Engineer: The target is a YwqK family antitoxin from Emticicia.

Target sequence: MRLLIIFIIICLNWGCKKEQKIEIIWQTLANGEKKPMGVLIDRKKNGLWIEYYDNGKTGIIKSYRNNLLNGPSIVYSLNGRLTHVTNYLDSTYHGEYILYSCDTTCINIKGYYKHGKPVGIWDFYPQCDCRLSRKIDYGADGNKNDTLIDNHLEPILMNGDKIMEELEKSRKN

Starting minibinder: MVTAEWLADNTIRLTFSNGKVVDLELDPDDISFSDKPERPAPDTDGEPVFVQDPYTGHVYMHVRRNGKLYRIRIR

Co-folded model of the target and the binder:
Amino acid sequence: MRLLIIFIIICLNWGCKKEQKIEIIWQTLANGEKKPMGVLIDRKKNGLWIEYYDNGKTGIIKSYRNNLLNGPSIVYSLNGRLTHVTNYLDSTYHGEYILYSCDTTCINIKGYYKHGKPVGIWDFYPQCDCRLSRKIDYGADGNKNDTLIDNHLEPILMNGDKIMEELEKSRKN
Amino acid sequence: MVTAEWLADNTIRLTFSNGKVVDLELDPDDISFSDKPERPAPDTDGEPVFVQDPYTGHVYMHVRRNGKLYRIRIR
């Protein structure tokens, strides 16, 4: 009993000498509404941080520890559909990577990072029918690059003339 | 060069180098932030990069607005 009381008094006195500064940071929307983004502890980002679209819906949730990304980062569409999950360890890609690029919620890309390098099996589903088009084995430490399945086509960069042509070609409704 | 200007949350005006203007009315499910830059990445607000998915034919616009990176399906 006495030792516990002495311990509590010592911890309280030590806590009184060191004050943590806790600040809530706000995002001001286009309509003037303010929404909480996250907290600073001793001027450093900690915990969940939220970035909002101008309509007030959640756009990105990021996990911080002392200003470093640590844990999941989650992206939503303007209408709230899950589009992307990335994982970090001290601001370096580390853990699962998932992209959902279709309105059917099919996985588009799934893989893992370790210390910023792709590792293990990476699966690519570039079509919204959930069909596997590419599979790469990077090995447990990212020291391989073995393509196991490859039906993949690269994205096509489009210039202004091609964009204008594409927008005119099939927008009839 | 193409420039992009938001007229509303899901309405974007494209202005082409020849002066032609196209207003896009977009599905909000096709508009998202992006936390990973694509390559090539847009450098300047309102100056998009366009890519087409060769499997689906879908066309994506990568563009910055107030420093924030968006990935937007426009076709």
């Amino acid at each position: 009993m006495r030792l516990l009381i002495i311990f509590i008094i010592i911890c309280l006195n030590w806590g009184c000498k060191k004050e943590q500064k806790i600040e809530i940071i706000w995002q001001t929307l286009a309509n003037g509404e303010k929404k909480p983004m996250g907290v600073l502890i001793d001027r450093k980002k900690n915990g969940l941080w939220i970035e909002y679209y101008d309509n007030g819906k959640t756009g990105i949730i990021k996990s911080y520890r002392n200003n470093l990304l640590n844990g999941p980062s989650i992206v939503y569409s303007l209408n709230g559909r899950l589009t992307h999950v990335t994982n970090y360890l001290d601001s370096t890609y580390h853990g699962e990577y998932i992209l959902y690029s279709c309105d059917t919620t099919c996985i588009n890309i799934k893989g893992y990072y370790k210390h910023g390098k792709p590792v293990g099996i990476w699966d690519f589903y570039p079509q919204c029918d959930c069909r596997l088009s590419r599979k790469i084995d990077y090995g447990a430490d990212g020291n391989k690059n073995d393509t196991l399945i490859d039906n993949h086509l690269e994205p096509i960069l489009m210039n202004g003339d091609k964009i204008m042509e594409e927008l005119e070609k099939s927008r009839k409704n | 060069m193409v420039t992009a200007e938001w007229l509303a949350d899901n309405t974007i005006r494209l202005t082409f180098s020849n002066g032609k203007v196209v207003d896009l009315e977009l599905d909000p499910d096709d508009i998202s932030f992006s936390d990973k830059p694509e390559r090539p990445a847009p450098d300047t607000d309102g100056e998009p990069v366009f890519v087409q998915d060769p499997y689906t034919g879908h066309v994506y616009m990568h563009v910055r607005r107030n420093g924030k990176l968006y990935r937007i399906r426009i076709r």

Analyst: All structures and binding effects here are inferred by computation rather than measured.

Engineer: Binder D9 sits near like-charged target D54, which binder R65 salt-bridges. Binder R71 has no steady contact, and R75 hydrogen-bonds to target S170. Rate D9R/R65Y/R71T/R75Y as positive, negative or null for affinity.

Analyst: Null, by prediction. R9 rests against target N55 and L78, and Y75 against S170, but the salt bridge disappears. Gains and losses may cancel.

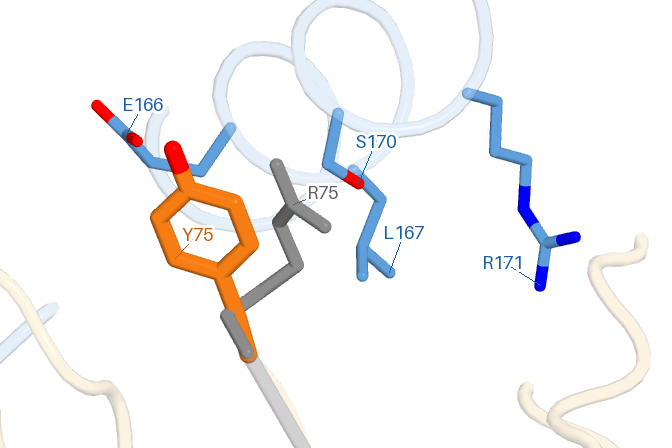
R75Y near target S170, with the old side chain gray, the new orange and target residues blue. Dashes in these pictures mark polar contacts in a single prediction; the text goes by what most predictions agree on, which may be fewer bonds.

Engineer: Binder loop residue D29 hydrogen-bonds to target S77 and N79, and through its backbone to R81. Does D29R do anything to binding?

Analyst: Yes, it is predicted to weaken it greatly, leaving no reliable binding arrangement. Long, positive arginine probably cannot replace a compact hydrogen-bond acceptor beside target R81.

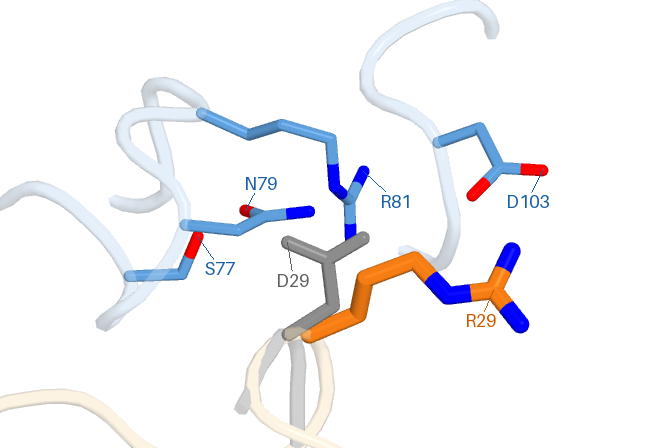
D29R near target S77, N79 and R81.

Engineer: Binder F33, in strand 4, contacts target Y52, Y53, G59 and I60. Should I prioritize F33P?

Analyst: No particular reason; predicted binding is about unchanged. Proline loses a backbone hydrogen bond to target Y53 but touches Y53, I60 and V75, which may compensate.

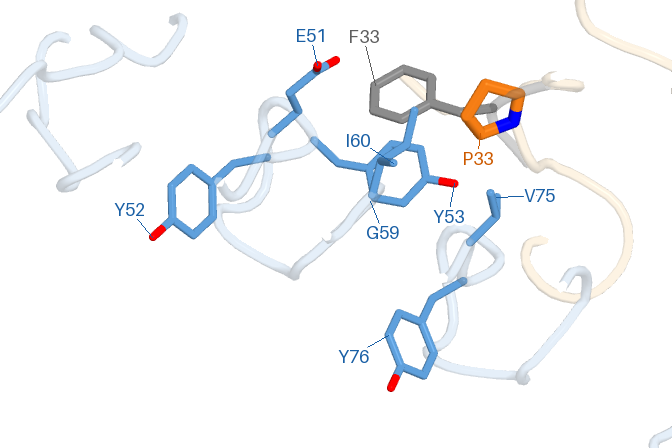
F33P near target Y53, I60 and V75.

Engineer: Binder I31 packs and pairs backbones with target L78, while binder Y70 and R75 touch target Y53 and S170. True or false: I31S/Y70F/R75F would cost binding.

Analyst: True, the predicted loss is large, with no dependable placement. Removing hydrophobic contact with target L78 may contribute, but no mutation is isolated.

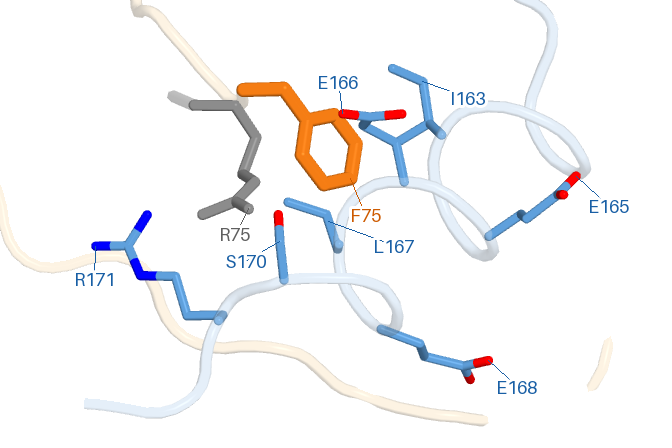
R75F, overlaid on the earlier pose, near target E166 and S170.

Engineer: In the binder's loops, D9 neighbors target D54, K36 touches target Y93, and P40 touches target L157. Is D9A/K36F/P40Y likely to reinforce the interaction?

Analyst: Yes, by prediction, and this becomes the best design so far. A9 meets target N55 and L78, F36 meets target H84 and Y97, and Y40 covers target P155 and L157. Less repulsion and broader packing could both help.

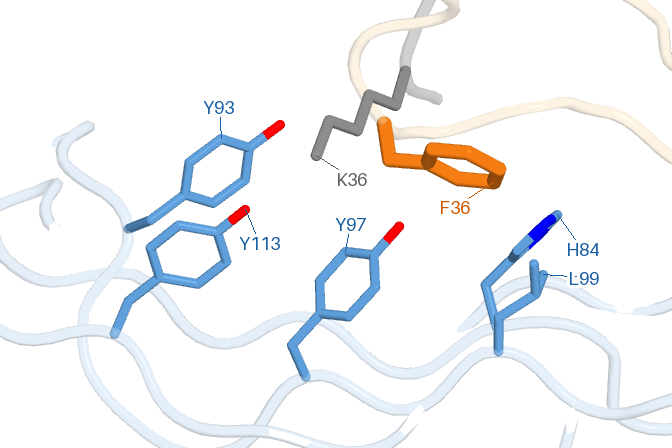
K36F near target H84, Y93 and Y97.

Engineer: Binder R71, in strand 7, now hydrogen-bonds to target Q127. Briefly: R71F and binding?

Analyst: A predicted improvement, so it carries forward. The ring lies against target Q127, suggesting that packing serves this spot better than the hydrogen bond.

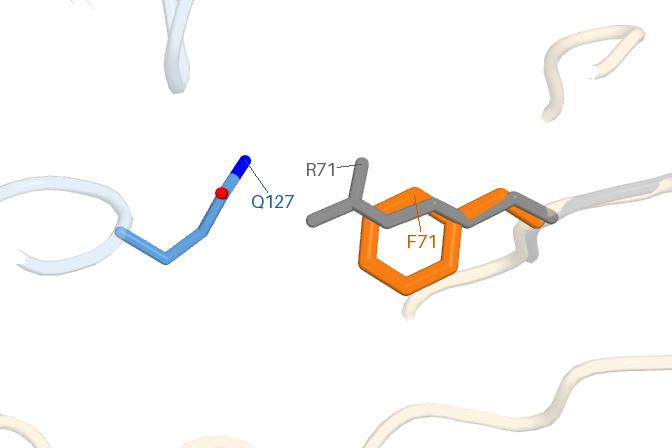
R71F beside target Q127.

Engineer: Binder V22, in strand 3, grazes target L167. Is V22K positive, negative or null for affinity?

Analyst: Null is the expectation, so it isn't kept. Lysine reaches target L167, but two packing contacts elsewhere fade, perhaps offsetting that.

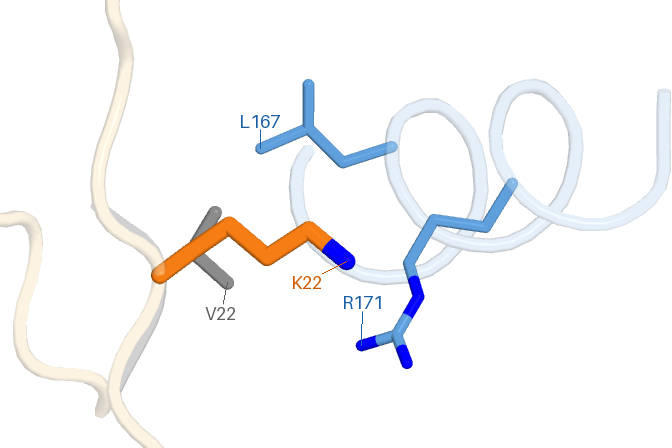
V22K near target L167 and R171.

Engineer: Binder D29 bonds to target S77, N79 and R81. Binder Y40 touches target P155 and L157, P54 touches target L153 and E154, and Y70 touches target Y53. Does D29N/Y40M/P54N/Y70I affect binding at all?

Analyst: Yes, modelled binding falls sharply, and the binder's position becomes uncertain. Losing D29 again is suspect, though the other mutations could also be responsible.

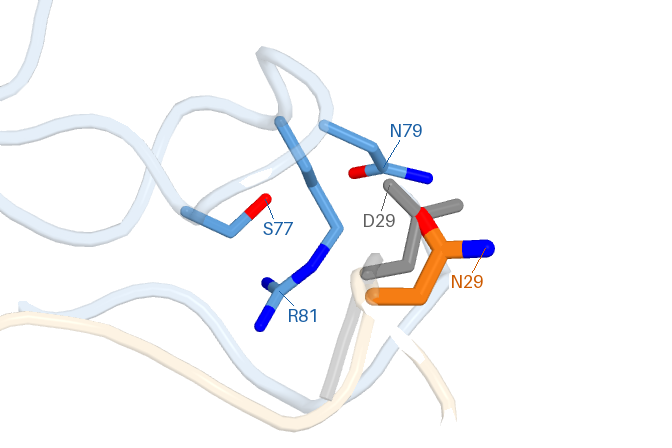
D29N near target S77, N79 and R81.

Engineer: Binder F16 contacts target helix residues G160, I163 and M164, F33 covers the target's Y53 patch, and R65 pairs with target D54. Does F16I/F33M/R65K deserve priority?

Analyst: Not especially; computed binding is similar. I16 retains only target M164, but M33 keeps most of its patch and K65 keeps the salt bridge, which probably suffices.

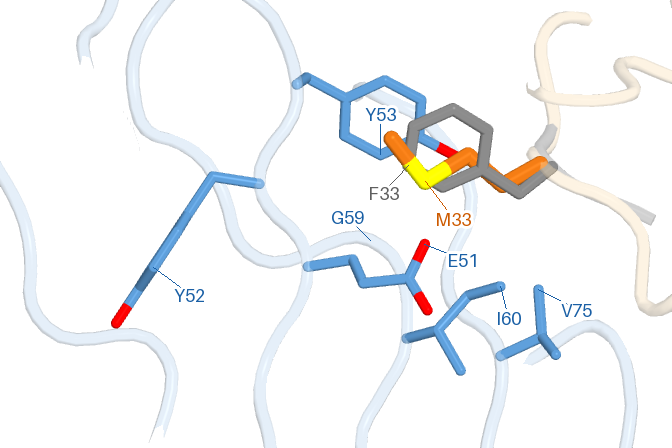
F33M near target Y53, G59 and I60.

Engineer: True or false: F16I alone, removing that strand 2 ring from the target helix, would cost binding.

Analyst: False; predicted binding is retained. Binder I16 and V22 both touch target M164, so the ring seems dispensable.

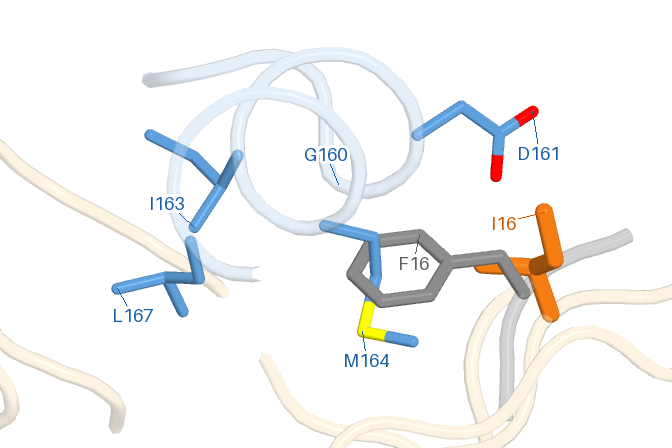
F16I near target G160, I163 and M164.

Engineer: Binder V22 grazes target L167, F33 covers the target's Y53 patch, V59 touches target M158, and K68 salt-bridges target E51. Is V22K/F33M/V59I/K68R likely to reinforce the interaction?

Analyst: Yes, predicted binding rises, making this candidate the best design so far. M33 adds target E51, I59 adds target E166, and R68 adds target I60 while keeping its salt bridge. K22 sits near like-charged target R171. Extra packing may explain the gain, though no single mutation can claim it.

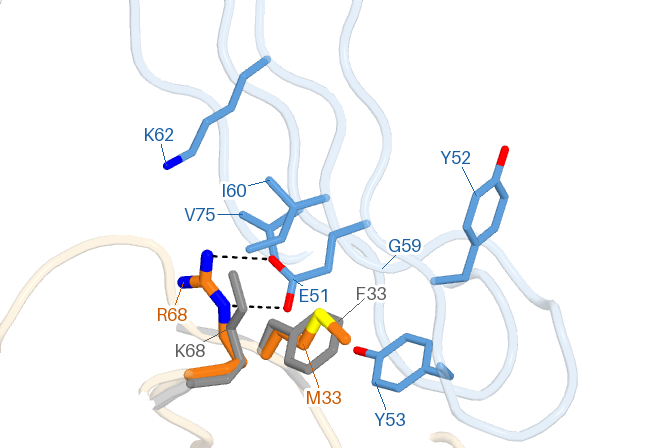
F33M/K68R near target E51, Y53 and I60.

Engineer: Binder A9 and I31 both touch target L78, and M33 lies against target E51, Y53, G59 and I60. Briefly: A9V/I31W/M33E and binding?

Analyst: Severely impaired, by prediction, with no trustworthy complex. Larger side chains may crowd target L78, and glutamate may repel target E51.

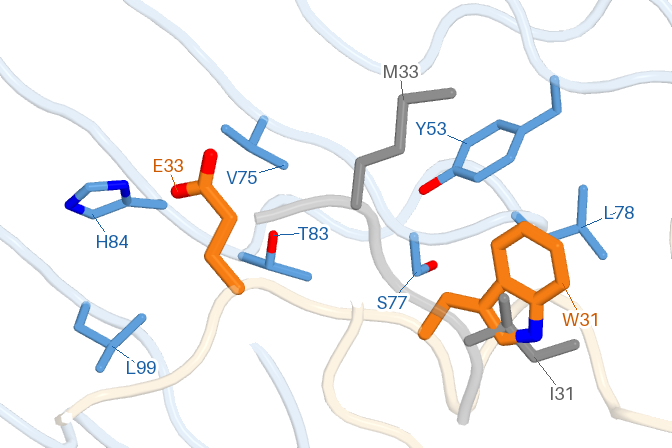
M33E/I31W, overlaid on the earlier pose, near target Y53 and L78.

Engineer: Binder L24, in strand 3, rests on target L167. Rate L24F as positive, negative or null.

Analyst: Null, as modelled. Phenylalanine touches the same residue, so the added bulk apparently offers little.

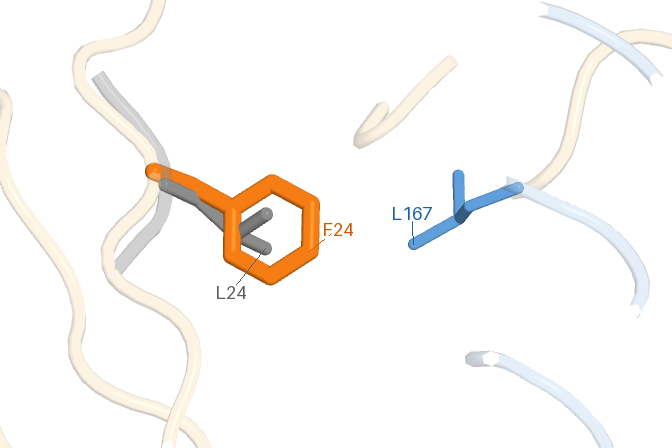
L24F beside target L167.

Engineer: Binder F16 now contacts target I163 and M164. Does F16N do anything to binding?

Analyst: Not really, it is predicted to be neutral. Asparagine keeps only target M164, again suggesting a tolerant position.

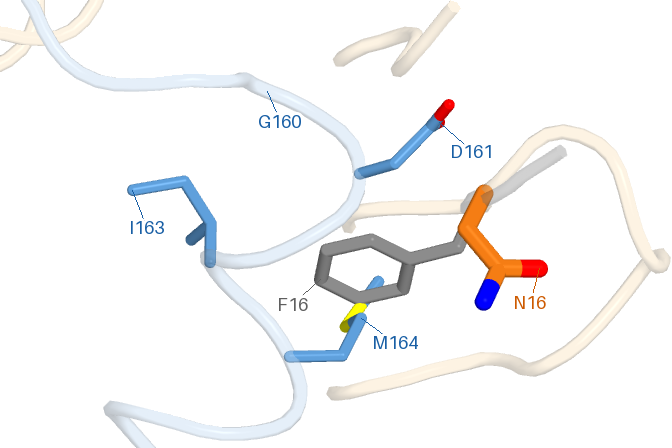
F16N near target I163 and M164.

Engineer: Binder S17 and D53 just brush target D161 and Q127, respectively, while binder loop residue R39 salt-bridges target E154. Should I prioritize S17Y/R39Q/D53L?

Analyst: No, deprioritize it; predicted binding falls steeply. Y17 hydrogen-bonds to target D161 and L53 meets target P126, but the salt bridge goes, as do hydrogen bonds to target T83 and N151. Those losses may outweigh the gains.

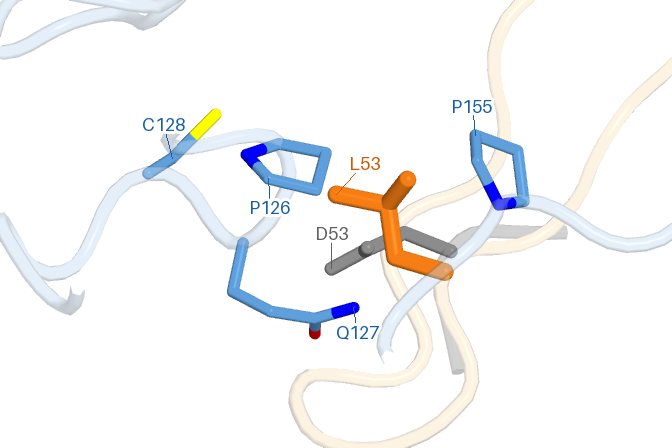
D53L near target P126 and Q127.

Engineer: True or false: S17N, in the binder loop skimming target D161, would cost binding.

Analyst: False; computed binding holds. N17 makes no lasting contact, and serine probably has little to lose.

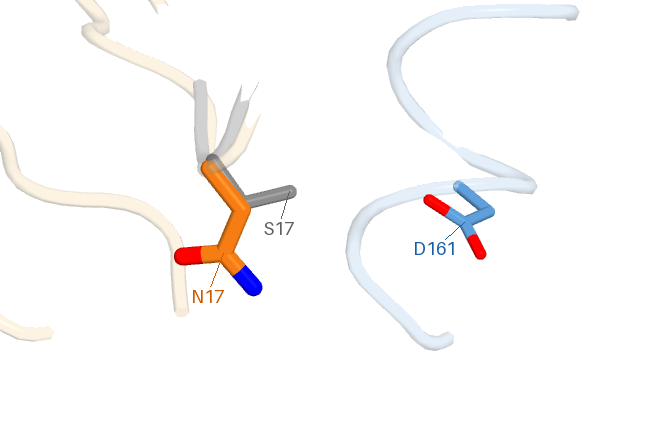
S17N near target D161.

Engineer: Binder N10 brushes target L78, and R39 pairs with target E154. Binder Q52, in strand 5, touches target M158 and bonds backbone to backbone with I156. Is N10W/R39I/Q52D likely to reinforce the interaction?

Analyst: No, it is predicted to be badly undermined, with no convincing fit. Losing the salt bridge or placing a charge beside target M158 might explain it.

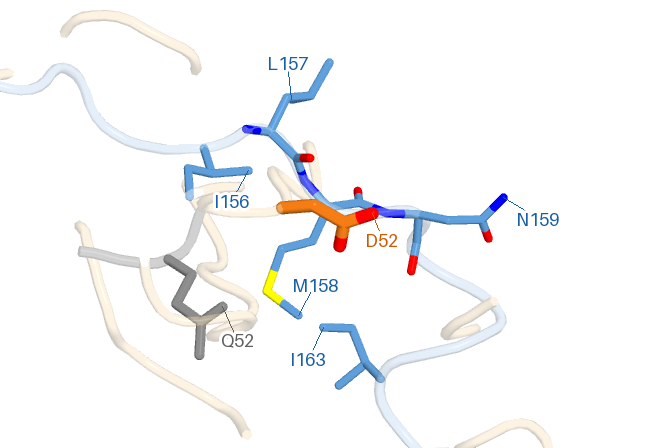
Q52D, overlaid on the earlier pose, near target I156 and M158.

Engineer: Which candidate is best overall?

Analyst: The one combining D9A/K36F/P40Y, R71F and V22K/F33M/V59I/K68R. It is predicted to bind far better than the start, with a confidently modelled interface.

Final sequence: MVTAEWLAANTIRLTFSNGKVKDLELDPDDISMSDFPERYAPDTDGEPVFVQDPYTGHIYMHVRRNGRLYFIRIR

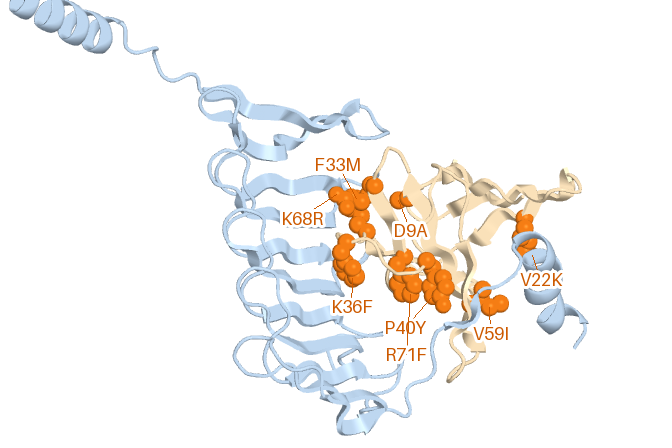
The final complex, with the target pale blue, the binder pale orange and mutated side chains as orange spheres.

Engineer: What does this target want from a binder?

Analyst: The predictions favor backbone pairing at two sites: binder P28 and I31 with target L78, and binder F50 and Q52 with target M158 and I156. Beside the first, they favor keeping aspartate at binder position 29 to accept hydrogen bonds.

Elsewhere on the binder, they favor phenylalanine at 71, the only gain shown alone. Support for a small residue at 9, aromatics at 36 and 40, and hydrophobic side chains at 33 and 59 comes from combinations. Positive residues at 39, 65 and 68 complement target E154, D54 and E51. Binder positions 16, 17, 22 and 24 tolerate the substitutions tried.

The predictions argue clearly against D29R. Less certainly, because these mutations come in groups, they discourage replacing binder I31 or R39, or putting acids at 33 or 52.